Researcher: The target is a hemerythrin-like domain-containing protein from Betaproteobacteria.

Target sequence: MADPLGSDRQRYKPDRVVRPSDTGRGQMEQTVKFELVEWSPKILVGLPNIDAQHRQLFDLAATFAGDGDQIRVLKSLAMLTEYVKVHLREEEAMMAACHYPGLEDHRQLHSEFRRMLFNLLENAKQMTLDQIADEVKFLINGWFYNHILVADFDYVPSIKAASASVPATPEPRSDG

Starting minibinder sequence: MFDFFNDNFDAYDEKDREERKEMSKKFDEFEEELRKAKDEEEYQEIMKEFANELIDAFKDFLQ

Modeller: All structures and binding outcomes here are computed, and would need experiments to confirm them.

Researcher: The first round changes binder Phe4 to His, Ala11 to Met and Ala51 to Phe. Phe4 has no steady contact, Ala11 touches target Glu90 and has a backbone hydrogen bond with Arg89, and Ala51 touches target Lys125. Better binder, worse, or equivalent?

Modeller: Better, by prediction, and it becomes the current lead. The pose shifts. Met11 keeps the backbone bond and meets target Gln53, Tyr83 and Val86, while Phe51 lies against target Leu74, Ala124 and Lys125. His4 finds no partner. The larger side chains may bury more nonpolar surface, though no single substitution can take the credit.

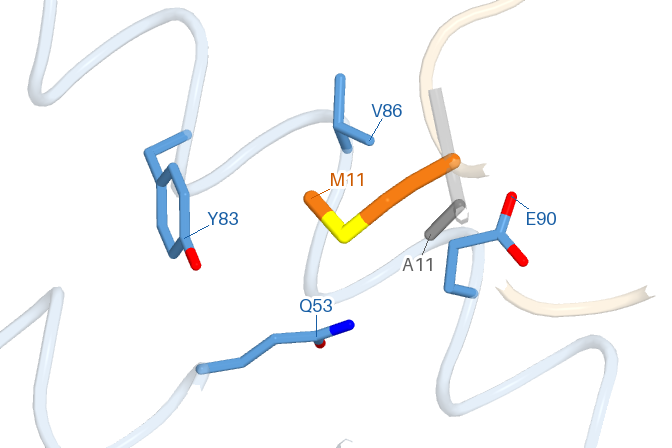
Binder Ala11 to Met near target Gln53, Tyr83, Val86 and Glu90, with the old side chain gray, the new one orange and target residues blue. Throughout, dashed lines are the polar contacts of just the one model drawn; the text counts only contacts that most of the models share.

Researcher: Does changing binder Met11 to Asn, beside target Gln53, Tyr83 and Val86, weaken binding?

Modeller: No, it is predicted to bind about as well, and the current lead stays. Asn11 keeps only the backbone bond with target Arg89. Binder Phe9 settles against target Tyr83, Val86 and His87, perhaps compensating.

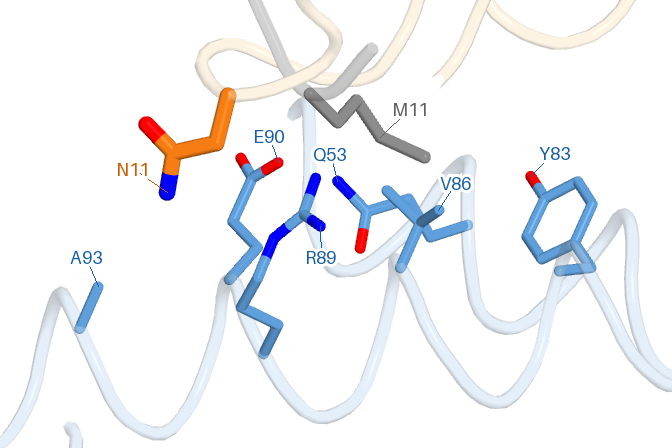
Binder Met11 to Asn near target Gln53, Tyr83, Val86 and Arg89.

Researcher: Consider binder Asp56 to His and Phe58 to Arg. Asp56 forms a salt bridge with target Lys125, and Phe58 sits among target Leu74, Leu77, Ala78, Thr81 and Leu121. Is binding raised, lowered or preserved?

Modeller: Predicted binding falls sharply. The binder moves and the salt bridge disappears. Arg58 hydrogen-bonds to target Thr81 and touches Glu82, Phe118 and Leu121, but lies near the positive Lys85. Putting a charge on a largely hydrophobic patch is probably costly, as may be the lost bridge.

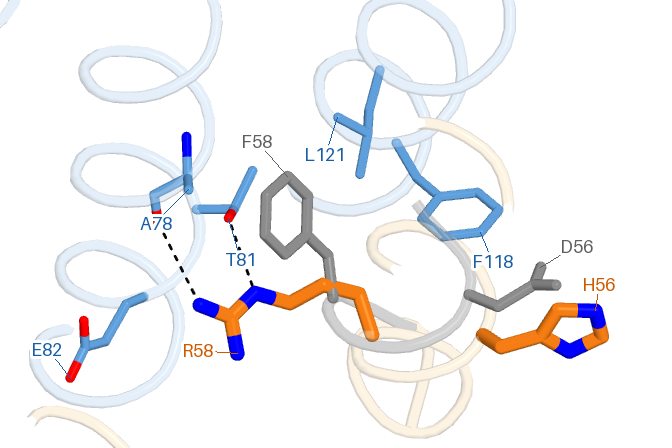
Binder Phe58 to Arg and Asp56 to His, with target Thr81, Glu82, Phe118 and Leu121.

Researcher: Binder Asp16, in the first helix, pairs with target Arg89. How does Asp16 to Pro compare?

Modeller: It is a far worse binder in the predictions. Pro16 touches target Val86 in an altered pose, and binder Met11 leaves target Gln53, Tyr83 and Val86. Proline cannot form the salt bridge and may also distort the helix.

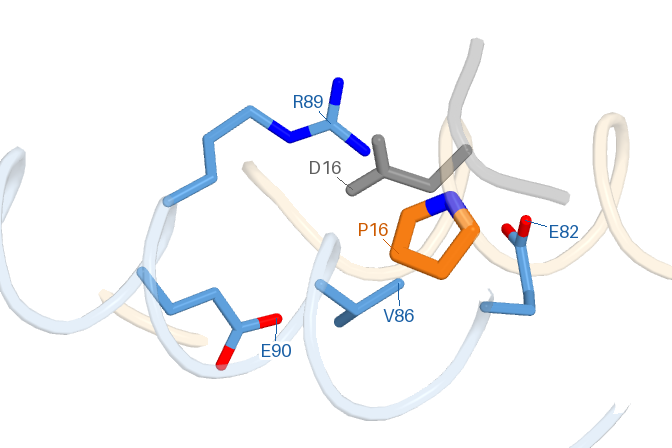
Binder Asp16 to Pro near target Glu82, Val86, Arg89 and Glu90.

Researcher: Back at the binder loop, against target Gln53, Tyr83 and Val86, does the Met11 to His variant bind less well?

Modeller: No, about equally by prediction, so Met11 stays. His11 has backbone hydrogen bonds with target Arg89 and Glu90, bonds further to Glu90 and touches Ala93. Polar contacts seem able to replace methionine's packing.

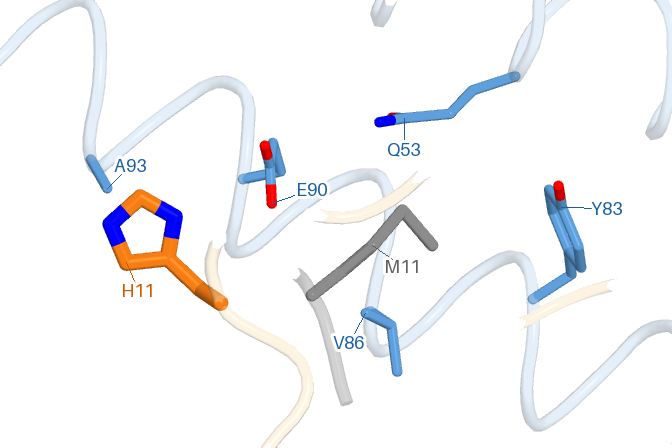
Binder Met11 to His near target Tyr83, Val86, Glu90 and Ala93.

Researcher: Binder Met47, in the second helix, rests on target Gln70 and Ile71. What does Met47 to Asn do to binding?

Modeller: It raises predicted binding, and this becomes the current lead. Asn47 has a backbone hydrogen bond with target Gln70. Binder Phe51 now also reaches that glutamine, and binder Ile55 reaches target Leu74. The shorter side chain may let the helix settle closer.

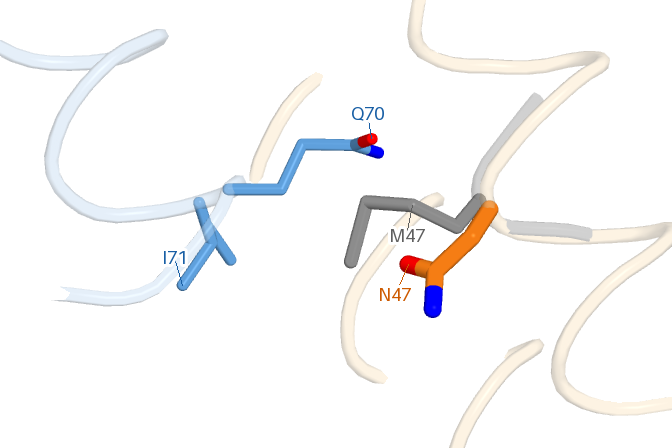
Binder Met47 to Asn beside target Gln70 and Ile71.

Researcher: Evaluate binder Phe30 to Tyr with Phe61 to Tyr. Phe30 touches target Ile71 and Leu74, and Phe61 touches target Thr81 and Glu82.

Modeller: A better predicted binder, so both join the current lead. Tyr30 stays on target Ile71 and hydrogen-bonds to Gln70. Tyr61 keeps its neighbours and adds packing and a backbone bond with target Lys85, although binder Glu19 loses its bridge to that lysine. Tyrosine plausibly suits these partly polar sites by combining a ring with a hydroxyl, but the two effects cannot be separated.

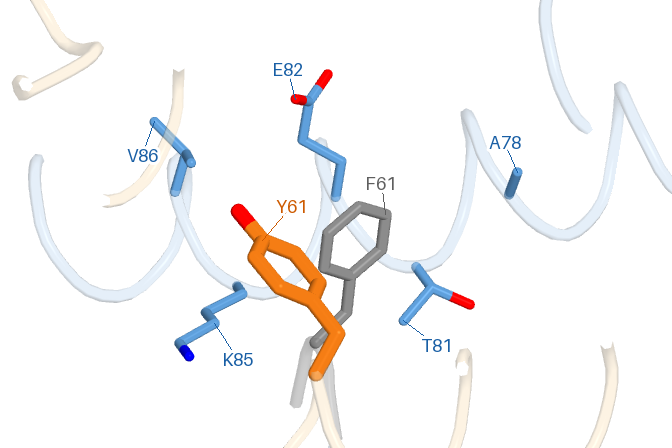
Binder Phe61 to Tyr near target Thr81, Glu82 and Lys85.

Researcher: Binder Asp13 pairs with target Arg89, and binder Asn47 bonds with target Gln70. Do Asp13 to Leu and Asn47 to Ile weaken binding?

Modeller: Yes, greatly, as modelled. The pose changes, Leu13 has no lasting contact, and Ile47 lies against target Leu74. Binder Met11 also loses its backbone bond with target Arg89. Removing polar anchors at both ends of the site is a likely cause.

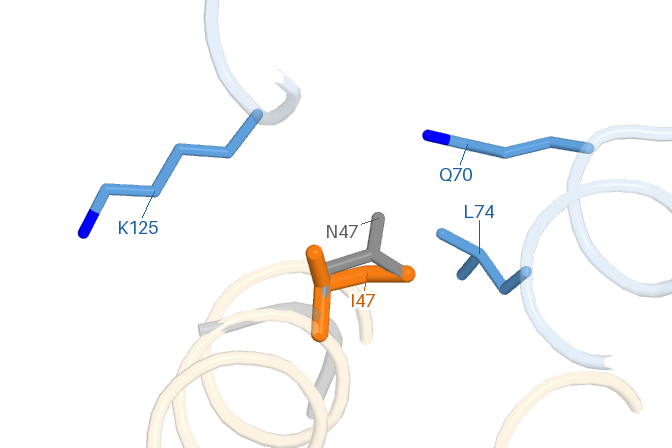
Binder Asn47 to Ile near target Gln70, Leu74 and Lys125.

Researcher: Consider binder His4 to Phe, Phe5 to Pro and Tyr43 to Arg, all at positions without steady target contact. Does binding rise, fall or hold?

Modeller: It is predicted to fall. Phe4 reaches target Met79 and Pro5 reaches target Gln56, while Arg43 has no partner. Binder Asp13 loses its bridge to target Arg89 and binder Met11 leaves target Glu90, which may outweigh those gains.

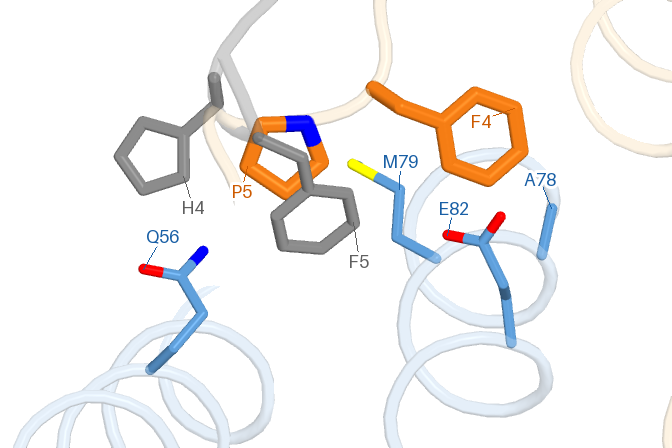
Binder His4 to Phe and Phe5 to Pro near target Gln56 and Met79.

Researcher: How do binder Arg20 to Gln, Asn47 to Gln and Ile55 to Leu fare together? Arg20 pairs with target Glu82, Asn47 bonds with target Gln70, and Ile55 touches target Leu74, Leu121 and Lys125.

Modeller: They give a worse predicted binder. Gln20 loses the salt bridge, Gln47 only grazes target Gln70, and Leu55 sits on target Ala124 and Lys125, away from the leucines. Lost charge pairing and poorer shape matching could both contribute.

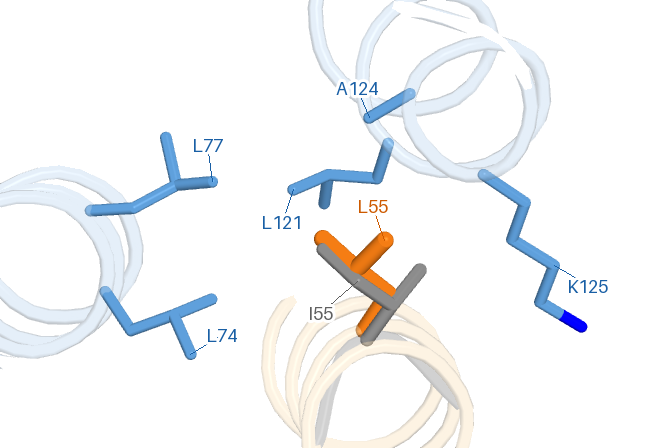
Binder Ile55 to Leu near target Leu74, Leu121, Ala124 and Lys125.

Researcher: This round changes binder Tyr12 to Asp, Asp16 to Ser and Leu62 to Ala. Tyr12 touches target Glu82 and Val86, Asp16 pairs with target Arg89, and Leu62 meets target Thr81, Leu117 and Phe118. Does the variant bind less well?

Modeller: Yes, far less well by prediction. It cannot be placed reliably on the target, so its contacts are unknown. Chemically, it gives up an aromatic ring, a partner for the arginine and hydrophobic bulk, any of which might matter.

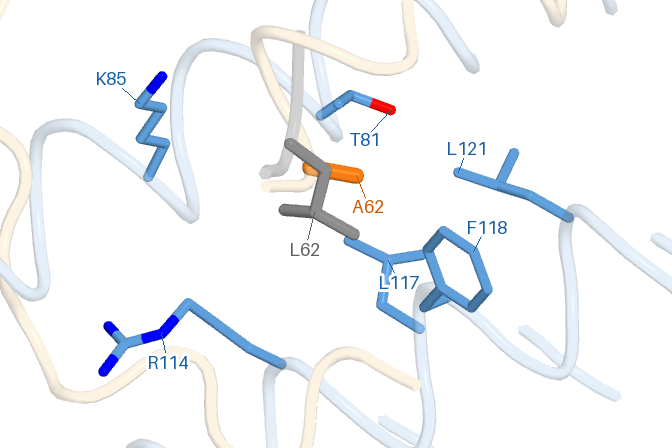
Binder Leu62 to Ala, overlaid on the current lead's pose, near target Thr81, Leu117 and Phe118.

Researcher: Take binder Phe9 to Leu, Ile55 to Ala and Tyr61 to Asn. Phe9 has no steady partner, Ile55 touches target Leu74, Leu121 and Lys125, and Tyr61 covers target Thr81, Glu82 and Lys85. What happens to binding?

Modeller: Computed binding drops steeply. Ala55 retains only target Leu121, and Asn61 only target Lys85. The binder shifts, and its Tyr30 leaves target Gln70 and Ile71. The smaller side chains probably leave the second helix poorly seated.

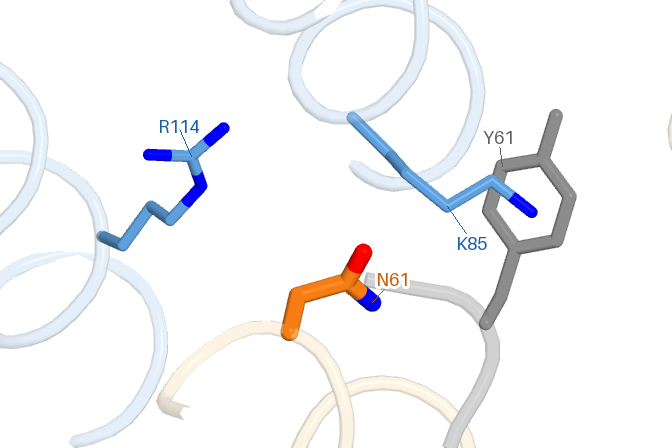
Binder Tyr61 to Asn near target Lys85 and Arg114.

Researcher: Evaluate binder Phe2 to Leu and Lys59 to Arg. Phe2 makes no lasting contact, while Lys59 lies along target Phe118, Leu121 and Glu122.

Modeller: Roughly equivalent in the predictions, so neither is kept. Leu2 remains unengaged. Arg59 keeps the packing and forms a salt bridge with target Glu122, but repulsion from target Lys125 may cancel the benefit.

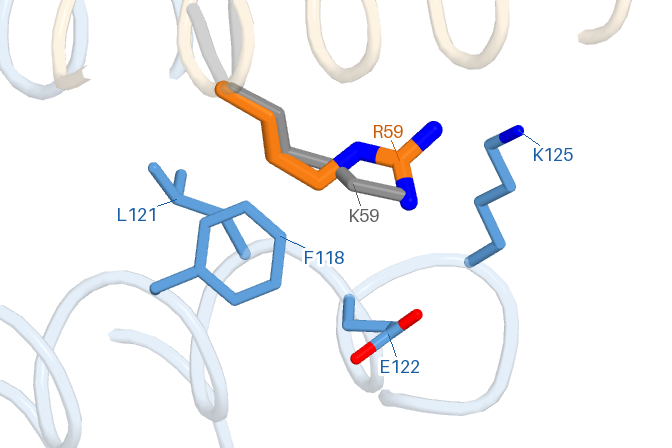
Binder Lys59 to Arg near target Phe118, Leu121, Glu122 and Lys125.

Researcher: Next come binder Met11 to Glu, Asp13 to Asn and Glu18 to Lys. Met11 now touches target Gln53, Val86, His87 and Glu90, both it and Asp13 engage target Arg89, and Glu18 has no steady partner. Is binding weaker?

Modeller: Yes, it is expected to be. None of the new residues holds a contact in the shifted pose, and binder Tyr12 leaves target Glu82 and Val86. The loop may let go because Asn13 lacks the charge and Glu11 is repelled by target Glu90.

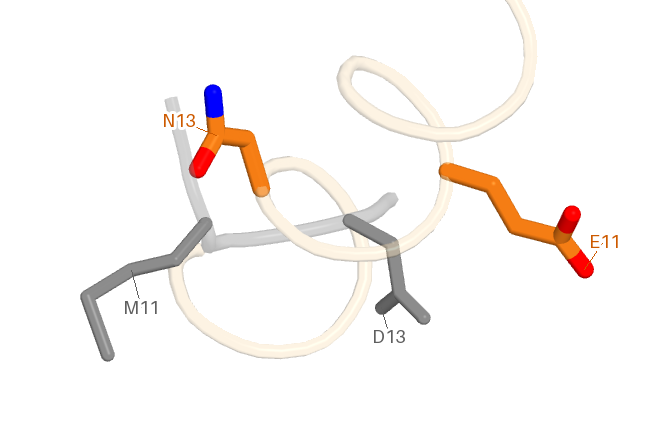
Binder Met11 to Glu and Asp13 to Asn, with no target residue near enough to draw.

Researcher: Binder Leu54 touches target Leu74, and binder Tyr61 meets target Thr81, Glu82 and Lys85. Do Leu54 to Arg and Tyr61 to Met raise, lower or preserve binding?

Modeller: They lower predicted binding. Arg54 hardly reaches target Leu74, and Met61 keeps target Thr81 and Glu82 but loses Lys85. Arginine is probably a poor match for leucine, and the missing ring may add to the cost.

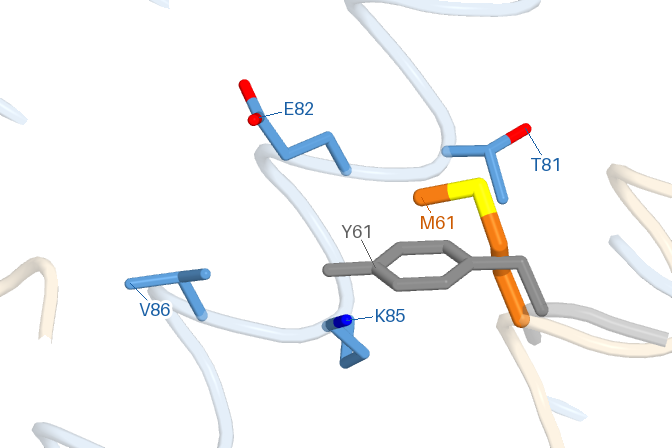
Binder Tyr61 to Met near target Thr81, Glu82 and Lys85.

Researcher: And binder Phe5 to Pro alone, at a loop position with no steady contact: better, worse or equivalent?

Modeller: About equivalent, as computed, and the current lead stands. Pro5 makes no lasting contact either. The earlier decline involving this proline therefore probably reflects His4 to Phe, Tyr43 to Arg or the combination.

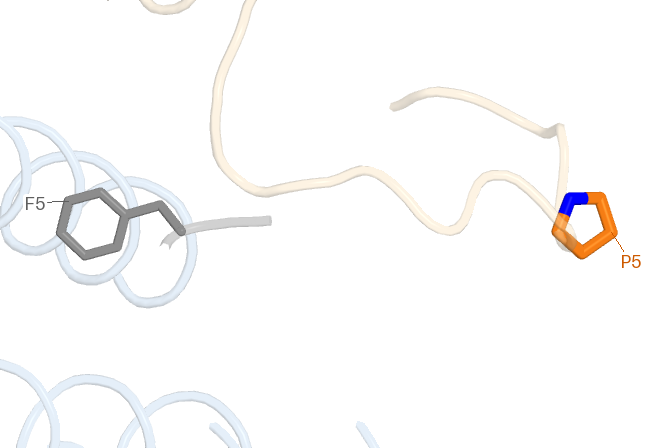
Binder Phe5 to Pro, with no target residue near enough to draw.

Researcher: Which design is best overall?

Modeller: The one carrying Phe4 to His, Ala11 to Met, Phe30 to Tyr, Met47 to Asn, Ala51 to Phe and Phe61 to Tyr. It is predicted to bind far better than the start, with a confidently modelled interface.

Final sequence: MFDHFNDNFDMYDEKDREERKEMSKKFDEYEEELRKAKDEEEYQEINKEFFNELIDAFKDYLQ

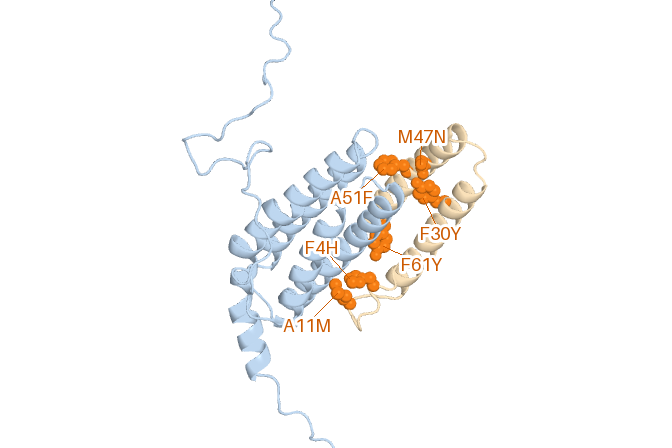
The final complex, with the target pale blue, the binder pale orange and side chains that differ from the start as orange spheres.

Researcher: What does this target want from a binder?

Modeller: The predictions favor a hydrophobic centre, with binder Phe27, Phe51, Leu54, Ile55, Phe58 and Leu62 covering the target surface around Leu74, Ala78, Phe118 and Leu121. At its edges they favor binder Tyr30 and the short, polar Asn47 by target Gln70, and binder Tyr61 by target Lys85.

They also favor complementary charges: binder Asp13 and Asp16 for target Arg89, binder Arg20 for target Glu82, and binder Asp56 for target Lys125. Binder position 11 accepts Met, Asn or His, all of which keep the backbone bond with target Arg89.

They disfavor proline at binder position 16, arginine in the hydrophobic centre, shrinking the large packing residues and removing salt bridges. Apart from the proline, those warnings rest on grouped substitutions, so each position's share is uncertain.